A binder for this site on a nuclear transport factor 2 family protein faces a mixed surface, where methionines, leucines and aromatic rings lie close to charged side chains. Covering nonpolar groups is generally favorable, but stripping water from a charge is costly unless a polar partner takes its place. The binder here is a helical minibinder of 78 residues. All structures and effects on binding are predictions rather than measurements, and they may be mistaken.

Target sequence: MENFGKGMRDFLERFERNANSGDVDDVVAQFADVFLKADPGGTHPVSSSALRMAIPQRKKMFESSGYGATTLASVKETKLDDRYVLLQTEWLMRFEGKSGTGEDLTLRTTFLVHCSDEGAKIVLYLSHEEPTPVLRGRGSGVGEC

Starting binder: SNEEVKAAVRKAKAEGDFERILSLFYDYLRRNREITPETLDVTGFIFERLHAVVEASGSEEYWHRLRVRFVRFFSFEN

Predicted complex (target, then binder):
């Protein structure tokens, strides 16, 4: 299923470029002044200033781990209303090993994007991967609701 | 405390104990989700020591596990 509009295609292509360049201002510009960062373990707000602080360190950590590039692998766009679009995405992260063949890791992220005359901004960034390896290693289907 | 976490990480690094450092990394990240100068400092400290043990090991499995952890906690700010 496509449903990938031109505006959201341009938005994600820009996000991809910014993920690869690591320019702090460009990355931050695609997020709301405060957005929710969520994962299976919970949700917390992140400000533009907090995001600015995190980007350089994260970039250094990735580069030291052999990080090469991030590529958009798939997207499912759902227009919720005139202001909000849901983007269910998959990203391929390529790493080059020093002692072996490179490695590709897949990351699934859902964005809620608020669209206005001032542009499109991410207001929710949801990572679908479990933060604790013990819970992840125990298995499928066990919820704690 | 952050000082206790750093001391435990130093000890584990000296012992080359990948599993212990990784466990400490997870525990810290899970408890400290807020992005502050302090959490970035401790996260960087732990990463550097974990990376050193992984690099010394030559283990492709350890490199994989290091990378998977970063995808979960840091992959989309960059």
């Amino acid at each position: 299923m496509e449903n990938f509009g031109k505006g959201m295609r341009d938005f994600l292509e820009r996000f991809e470029r910014n993920a690869n360049s690591g320019d702090v201002d460009d990355v931050v510009a695609q997020f709301a002044d405060v957005f929710l960062k969520a994962d299976p373990g919970g949700t917390h707000p992140v400000s533009s200033s907090a995001l600015r602080m995190a980007i350089p360190q994260r970039k250094k950590m990735f580069e030291s781990s052999g990080y090469g590039a991030t590529t958009l692998a798939s997207v499912k766009e759902t227009k919720l209303d005139d202001r909000y679009v849901l983007l269910q995405t998959e990203w391929l992260m390529r790493f080059e090993g020093k002692s072996g063949t490179g490695e590709d890791l897949t990351l699934r992220t859902t964005f809620l994007v608020h669209c206005s005359d001032e542009g499109a901004k991410i207001v929710l960034y949801l990572s679908h991967e479990e933060p604790t390896p013990v819970l992840r290693g125990r298995g499928s289907g066990v919820g704690e609701c | 405390s952050n000082e206790e976490v750093k001391a435990a990480v130093r000890k584990a690094k000296a012992e080359g104990d990948f599993e212990r450092i990784l466990s400490l990394f997870y525990d810290y990240l899970r408890r400290n989700r807020e992005i502050t100068p302090e959490t970035l400092d401790v996260t960087g400290f732990i990463f550097e020591r974990l990376h050193a043990v992984v690099e010394a090991s030559g283990s492709e499995e350890y490199w994989h596990r290091l990378r998977v952890r970063f995808v979960r906690f840091f992959s989309f700010e960059n």

Each trial makes one mutation in the template, the best design so far, and is judged against it. The starting binder is the first template.

Trial 1. If the binder takes on Y26A, its engagement with the target is predicted to be preserved. Y26, in helix 2, rests against the target's loop residues P131 and P133, whereas alanine makes no lasting contact. Aromatic rings often pair well with proline, but this pairing appears dispensable. A tie leaves the template unchanged.

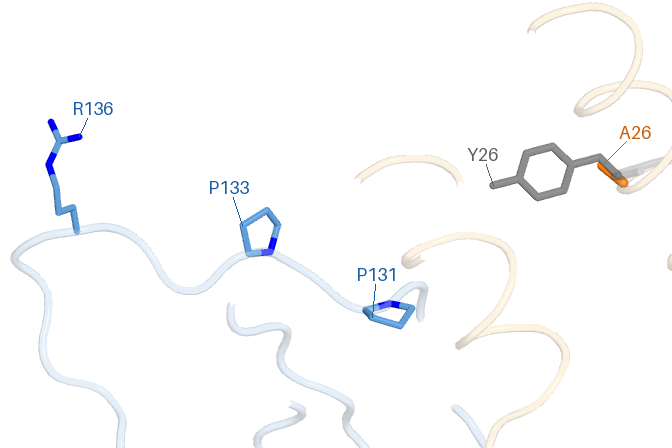
Y26A near target P131, P133 and R136, with the old side chain gray, the new one orange and target residues blue. Throughout, dashed lines are the polar contacts of just the one model drawn; the text follows the consensus of the predictions, so the two can differ.

Trial 2. After N78Y, the binder is expected to bind as before. The terminal asparagine lies against target R58, while tyrosine only brushes K37, H44 and R58. The larger ring seems to find no settled place, and N78 stays.

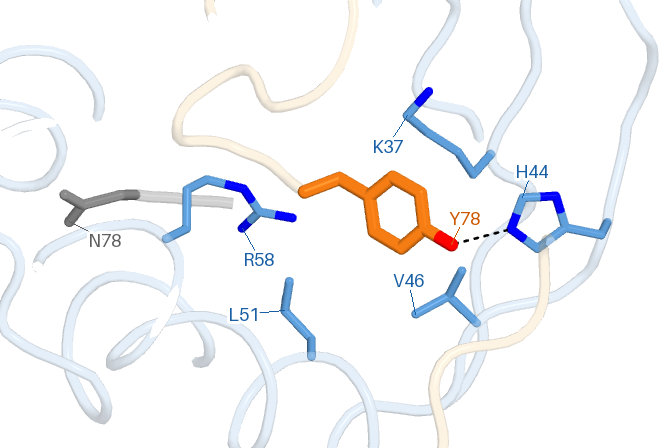
N78Y with target K37, H44 and R58, the old binder laid onto the new pose.

Trial 3. Under I35A, the modelled interface becomes neither stronger nor weaker. I35, in the loop before helix 3, covers A50 and A54 on a target helix. Alanine reaches only A50, so the contact with A54 apparently adds little. The template keeps I35.

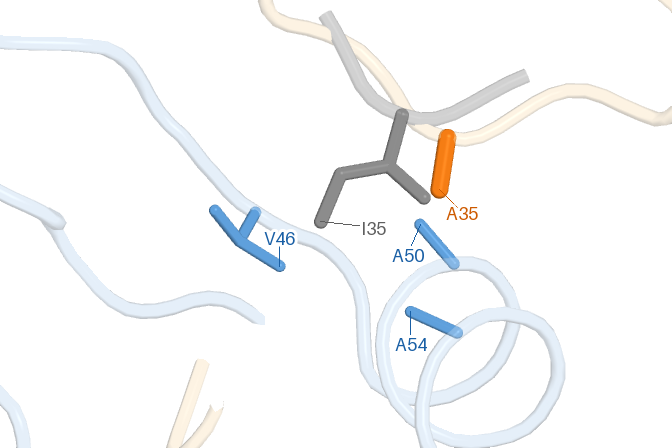
I35A beside target V46, A50 and A54.

Trial 4. H64Y seems, in the prediction, to hurt binding. H64, in helix 4, touches target E103 and forms a hydrogen bond with it. Tyrosine stays in contact but loses the bond, plausibly because its longer side chain carries the donor group out of position. H64 is retained.

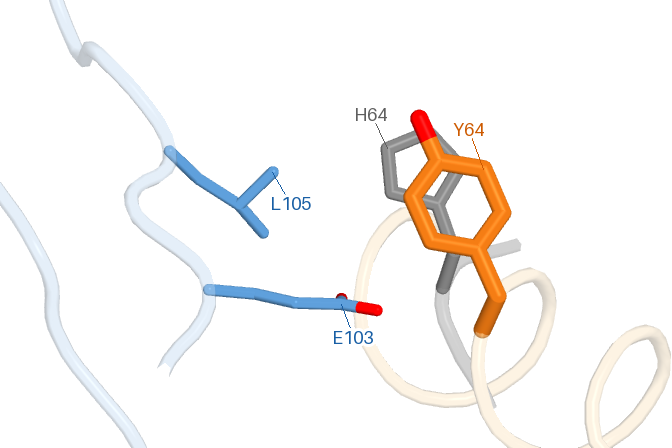
H64Y beside target E103 and L105.

Trial 5. If the binder takes on I35Y, its hold on the target is expected to stay about the same. Tyrosine keeps the contacts with target A50 and A54 and extends to V46, and a salt bridge appears between binder E48 and target K60. These additions bring no clear advantage, so the template stands.

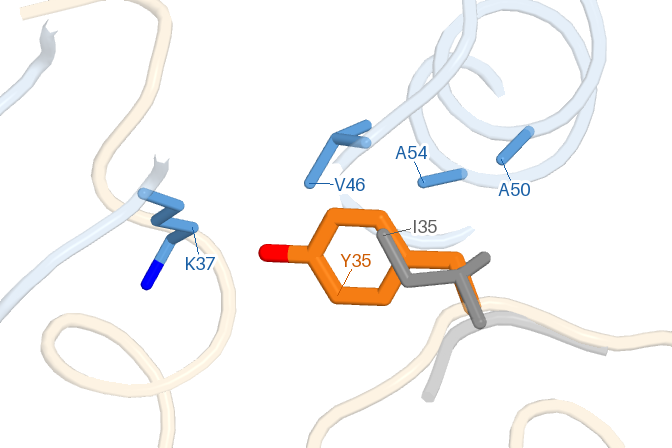
I35Y among target K37, V46, A50 and A54.

Trial 6. After F76H, the binder is predicted to bind far more loosely. F76, near the end of helix 4, lies against target Y125, with a backbone hydrogen bond between them. Histidine bonds instead to target K37 and D39, the binder shifts, and its F74 loses a backbone hydrogen bond to target R58. The new polar contacts seem a poor substitute for a nonpolar ring that helps seat the helix. F76 stays.

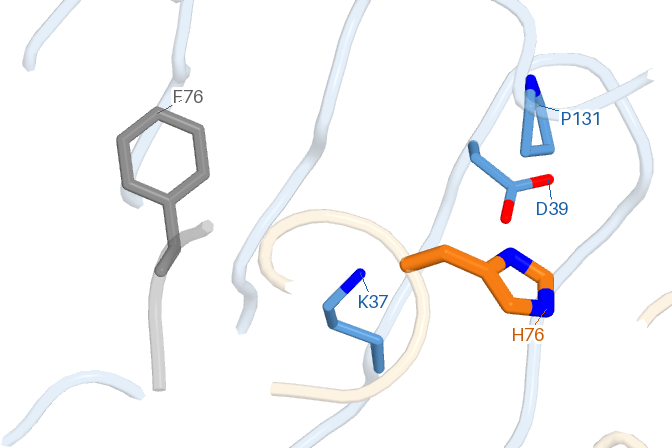
F76H with target K37, D39 and P131, the old binder laid onto the new pose.

Trial 7. Under F74W, the computed interface is about as strong as before. F74, in helix 4, meets target R58 through both packing and a backbone hydrogen bond. Tryptophan gives up the bond but spans R58 and M61. Added nonpolar contact may offset the loss, and the mutation is not carried forward.

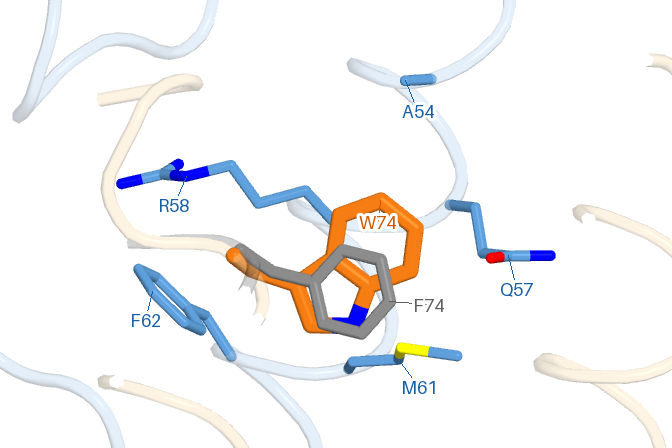
F74W near target R58, M61 and F62.

Trial 8. I35M appears to weaken predicted binding, and I35 stays. Like tyrosine, methionine adds target V46 to the contacts with A50 and A54. The salt bridge from binder E77 to target R58 disappears, but it also does so without penalty under Y26A, N78Y and F74W. The contacts do not explain this result.

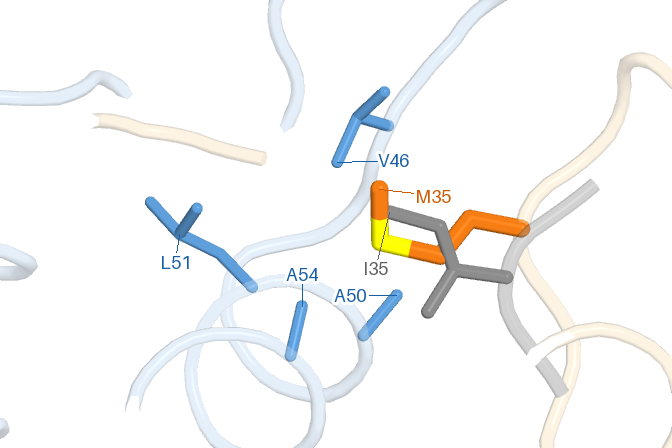
I35M among target V46, A50, L51 and A54.

Trial 9. If the binder takes on L40F, its engagement is predicted to be severely impaired. L40, in helix 3, fits against target M53, A54 and Q57. Phenylalanine keeps M53 and Q57, including the backbone hydrogen bond to Q57, but loses A54. A broad, rigid ring probably cannot follow this helical surface as leucine does. The template keeps L40.

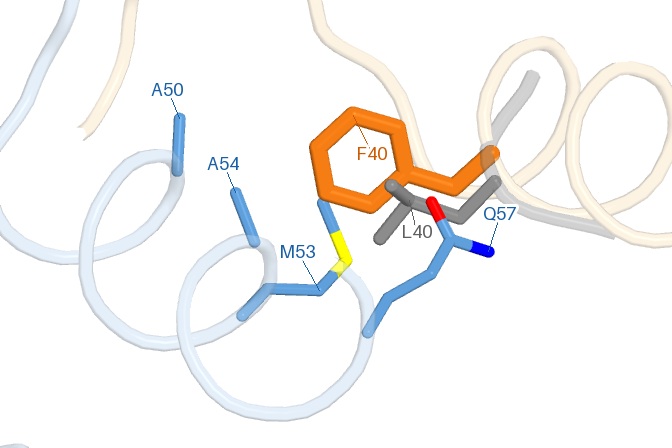
L40F against target M53, A54 and Q57.

Trial 10. After R67A, the binder is expected to bind much more weakly. From helix 4, R67 forms a salt bridge with target E103, donates a hydrogen bond to the backbone of S65 and lies along F95. With alanine, the binder can no longer be placed reliably on the target. Arginine's combination of reach, charge and hydrogen bonding appears central here, and it is retained.

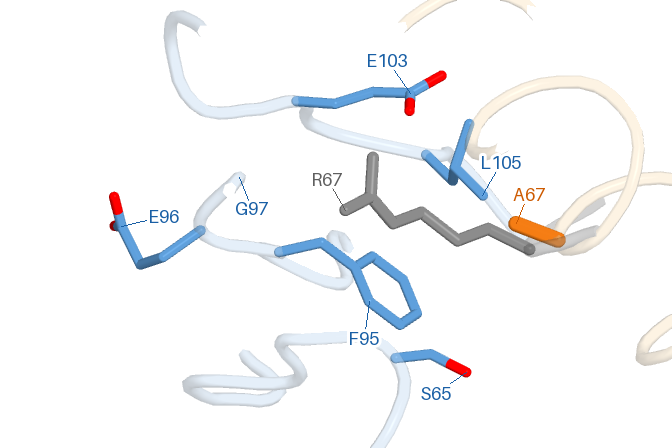
R67A with target S65, F95 and E103, the variant laid onto the earlier design's pose.

Trial 11. Under V71N, the modelled interface becomes far weaker. V71, a turn further along helix 4, sits in a hydrophobic patch formed by M93, L105 and L107 on the target's strands. The asparagine variant has no dependable binding position. An amide would presumably shed water here without finding hydrogen-bond partners among those side chains. V71 stays.

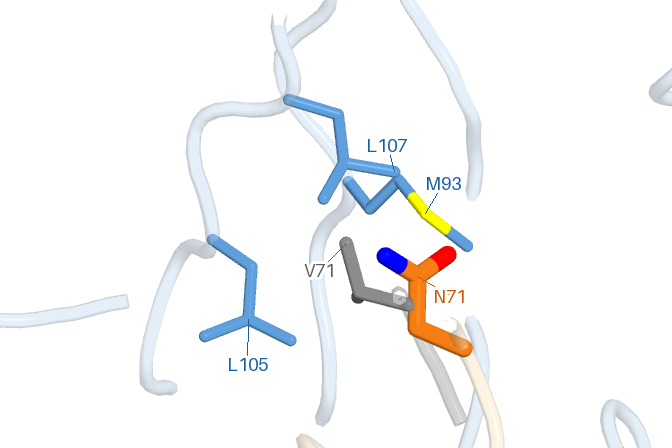
V71N at target M93, L105 and L107.

Trial 12. F73N seems to help binding in the prediction. F73, in helix 4, leans on target P131, while asparagine has no consistent partner in this model. Nearby, binder F76 loses its contact with target Y125, and the backbone hydrogen bond to that residue passes to binder N78. Removing the ring may let the end of the helix settle differently, though the contacts give no clear reason for the gain. F73N enters the template.

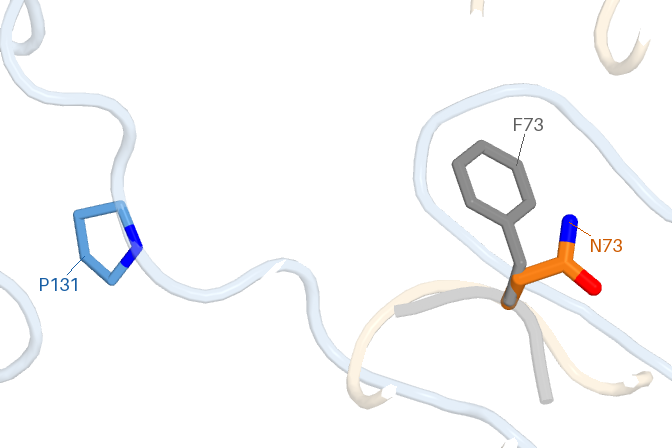
F73N beside target P131.

Trial 13. If the binder takes on R69F, its engagement is predicted to be enhanced. In the current template R69, in helix 4, has no stable target contact, and phenylalanine only grazes target P131. Elsewhere, binder R33, V71 and R72 gain contacts with target H44, L105 and P131 respectively, while binder L40 loses its packing with Q57 and N78 its bond to Y125. The benefit may therefore be indirect, arising from how the helix sits. R69F joins F73N in the template.

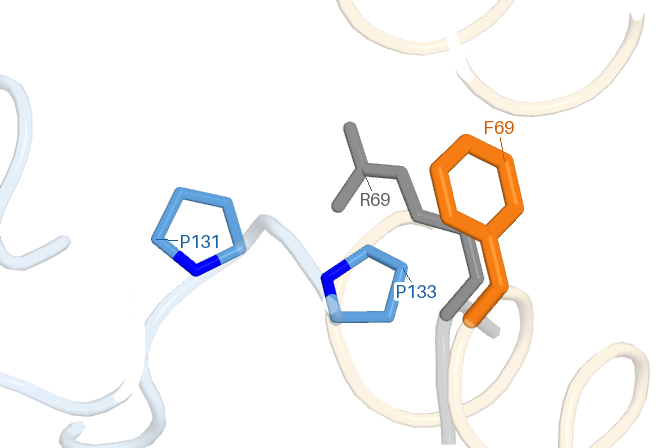
R69F near target P131 and P133.

Trial 14. After G44L, the binder is expected to bind more loosely. G44, in helix 3, hardly reaches target Q57. Leucine presses against it, and binder L40 and T43 gain contacts with target Q57 and M61. Added contacts do not account for a loss, although crowding the polar Q57 is one possible cost. G44 stays.

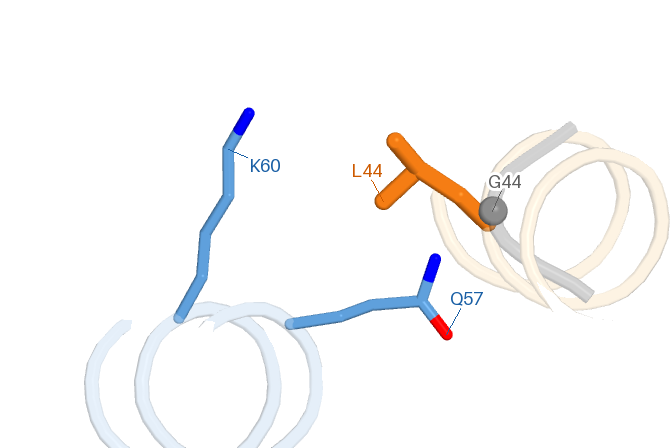
G44L beside target Q57 and K60.

Trial 15. Under F70L, the computed interface becomes stronger. F70, in helix 4, touches target M61, F62 and S65. Leucine keeps the nonpolar partners and releases S65, and binder F74 regains a backbone hydrogen bond to target R58. The smaller side chain may let the helix lie more comfortably while still covering the hydrophobic surface. F70L is added to the template.

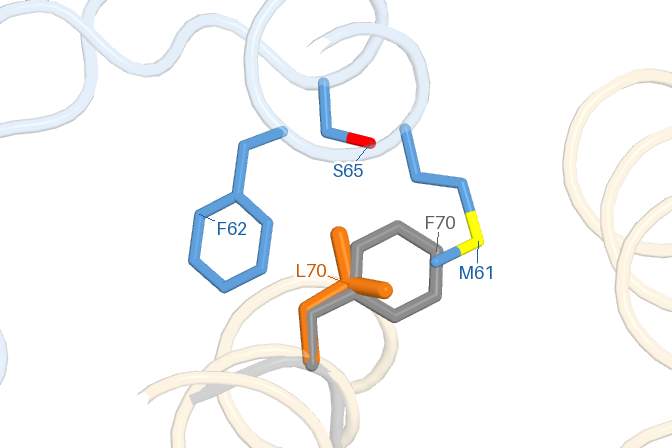
F70L against target M61, F62 and S65.

Trial 16. N73R seems not to matter for predicted binding. In the template as it now stands, N73 forms a hydrogen bond with the backbone of target P131. Arginine trades this for packing against P131, and binder Y26 gains a hydrogen bond to target E130, but the new positive charge lies close to target R58. Gains and costs may cancel, and N73 stays.

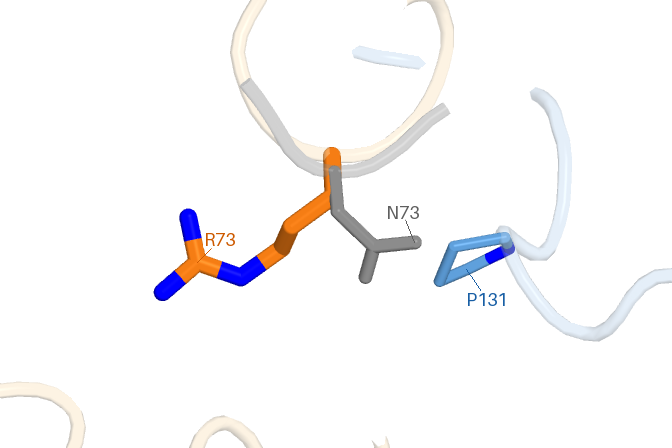
N73R beside target P131.

Trial 17. If the binder takes on T36Y, its engagement is expected to be greatly impaired. T36, in the loop leading into helix 3, only skims target M53. Tyrosine finds no lasting contact, the binder shifts, and its W63 comes away from target S65. Threonine often caps the start of a helix, so the cost may lie in the binder's own shape, though the contacts cannot establish that. T36 is retained.

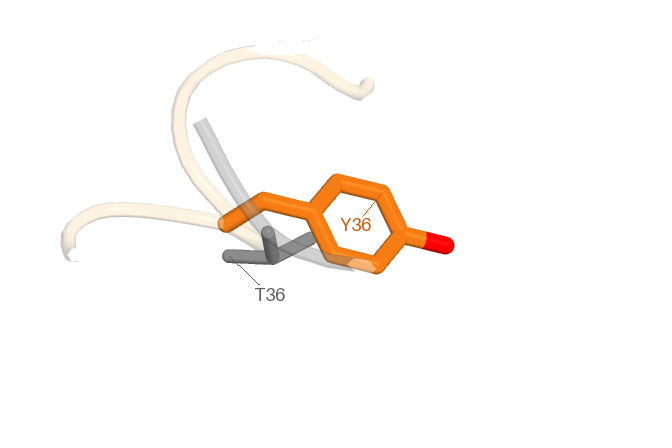
T36Y, with the old binder laid onto the new pose and no target residue close enough to be drawn.

Trial 18. After N78Q, the binder is predicted to bind as before. N78 now lies against target R58 and hydrogen-bonds to it, while the longer glutamine makes only glancing contact with F15, A19 and R58. As with N78Y, the terminal side chain appears to matter little, and the template is unchanged.

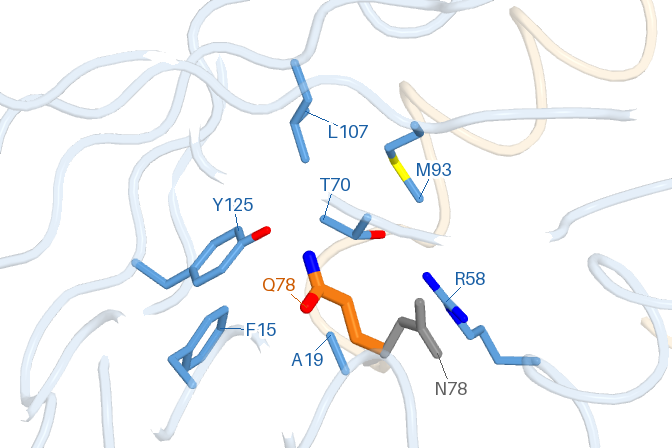
N78Q with target residues including F15, A19 and R58.

Trial 19. Under R72Y, the modelled interface becomes neither stronger nor weaker. R72, in helix 4, rests on target E129, and tyrosine spreads further over E130, P131 and P133. Covering more of this loop seems to earn little, just as uncovering part of it with Y26A costs little. R72 stays.

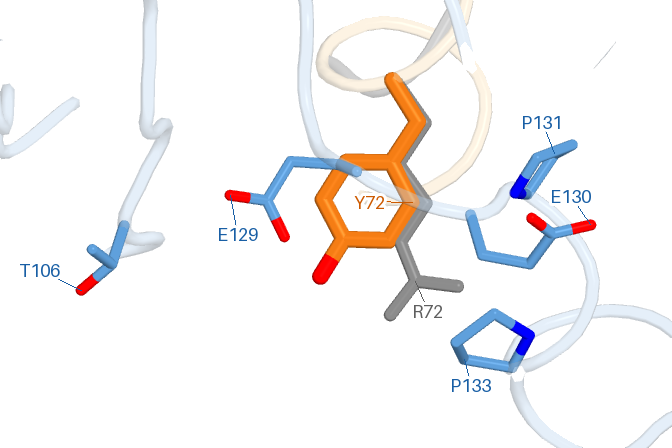
R72Y along target E129, E130, P131 and P133.

The best design overall carries R69F, F70L and F73N. It is predicted to bind far better than the starting binder, and its interface is modelled with confidence.

Final binder: SNEEVKAAVRKAKAEGDFERILSLFYDYLRRNREITPETLDVTGFIFERLHAVVEASGSEEYWHRLRVFLVRNFSFEN

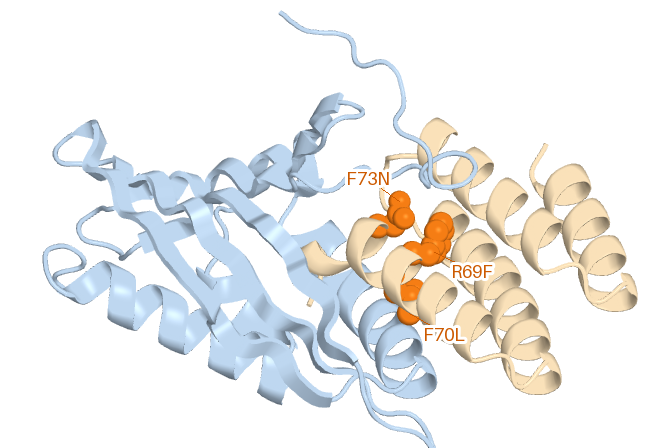
The whole final complex, with the target pale blue, the binder pale orange and side chains that differ from the start as orange spheres.

The predictions favor a binder anchored through helix 4. They call for arginine at 67 to join target E103, S65 and F95, a compact nonpolar side chain at 71 for the patch of M93, L105 and L107, and phenylalanine at 76, which in the final model sits among target F35, K37, L51 and Y125. Histidine at 64 supplies a useful hydrogen bond to target E103. Along the target's helical surface, leucine is preferred to phenylalanine at both 40, facing M53 and A54, and 70, facing M61 and F62. Near target P131, phenylalanine is favored over arginine at 69, and asparagine or arginine over phenylalanine at 73, for less certain reasons.

Binder positions 26, 72, 74 and 78 tolerate the mutations tried, and 35 accepts alanine or tyrosine but fares worse with methionine. The predictions disfavor polar replacements at 71 and 76, truncation at 67, and added bulk at 36, 40, 44 and 64. They reward side chains that match the local shape and polarity more than those that simply touch more of the target.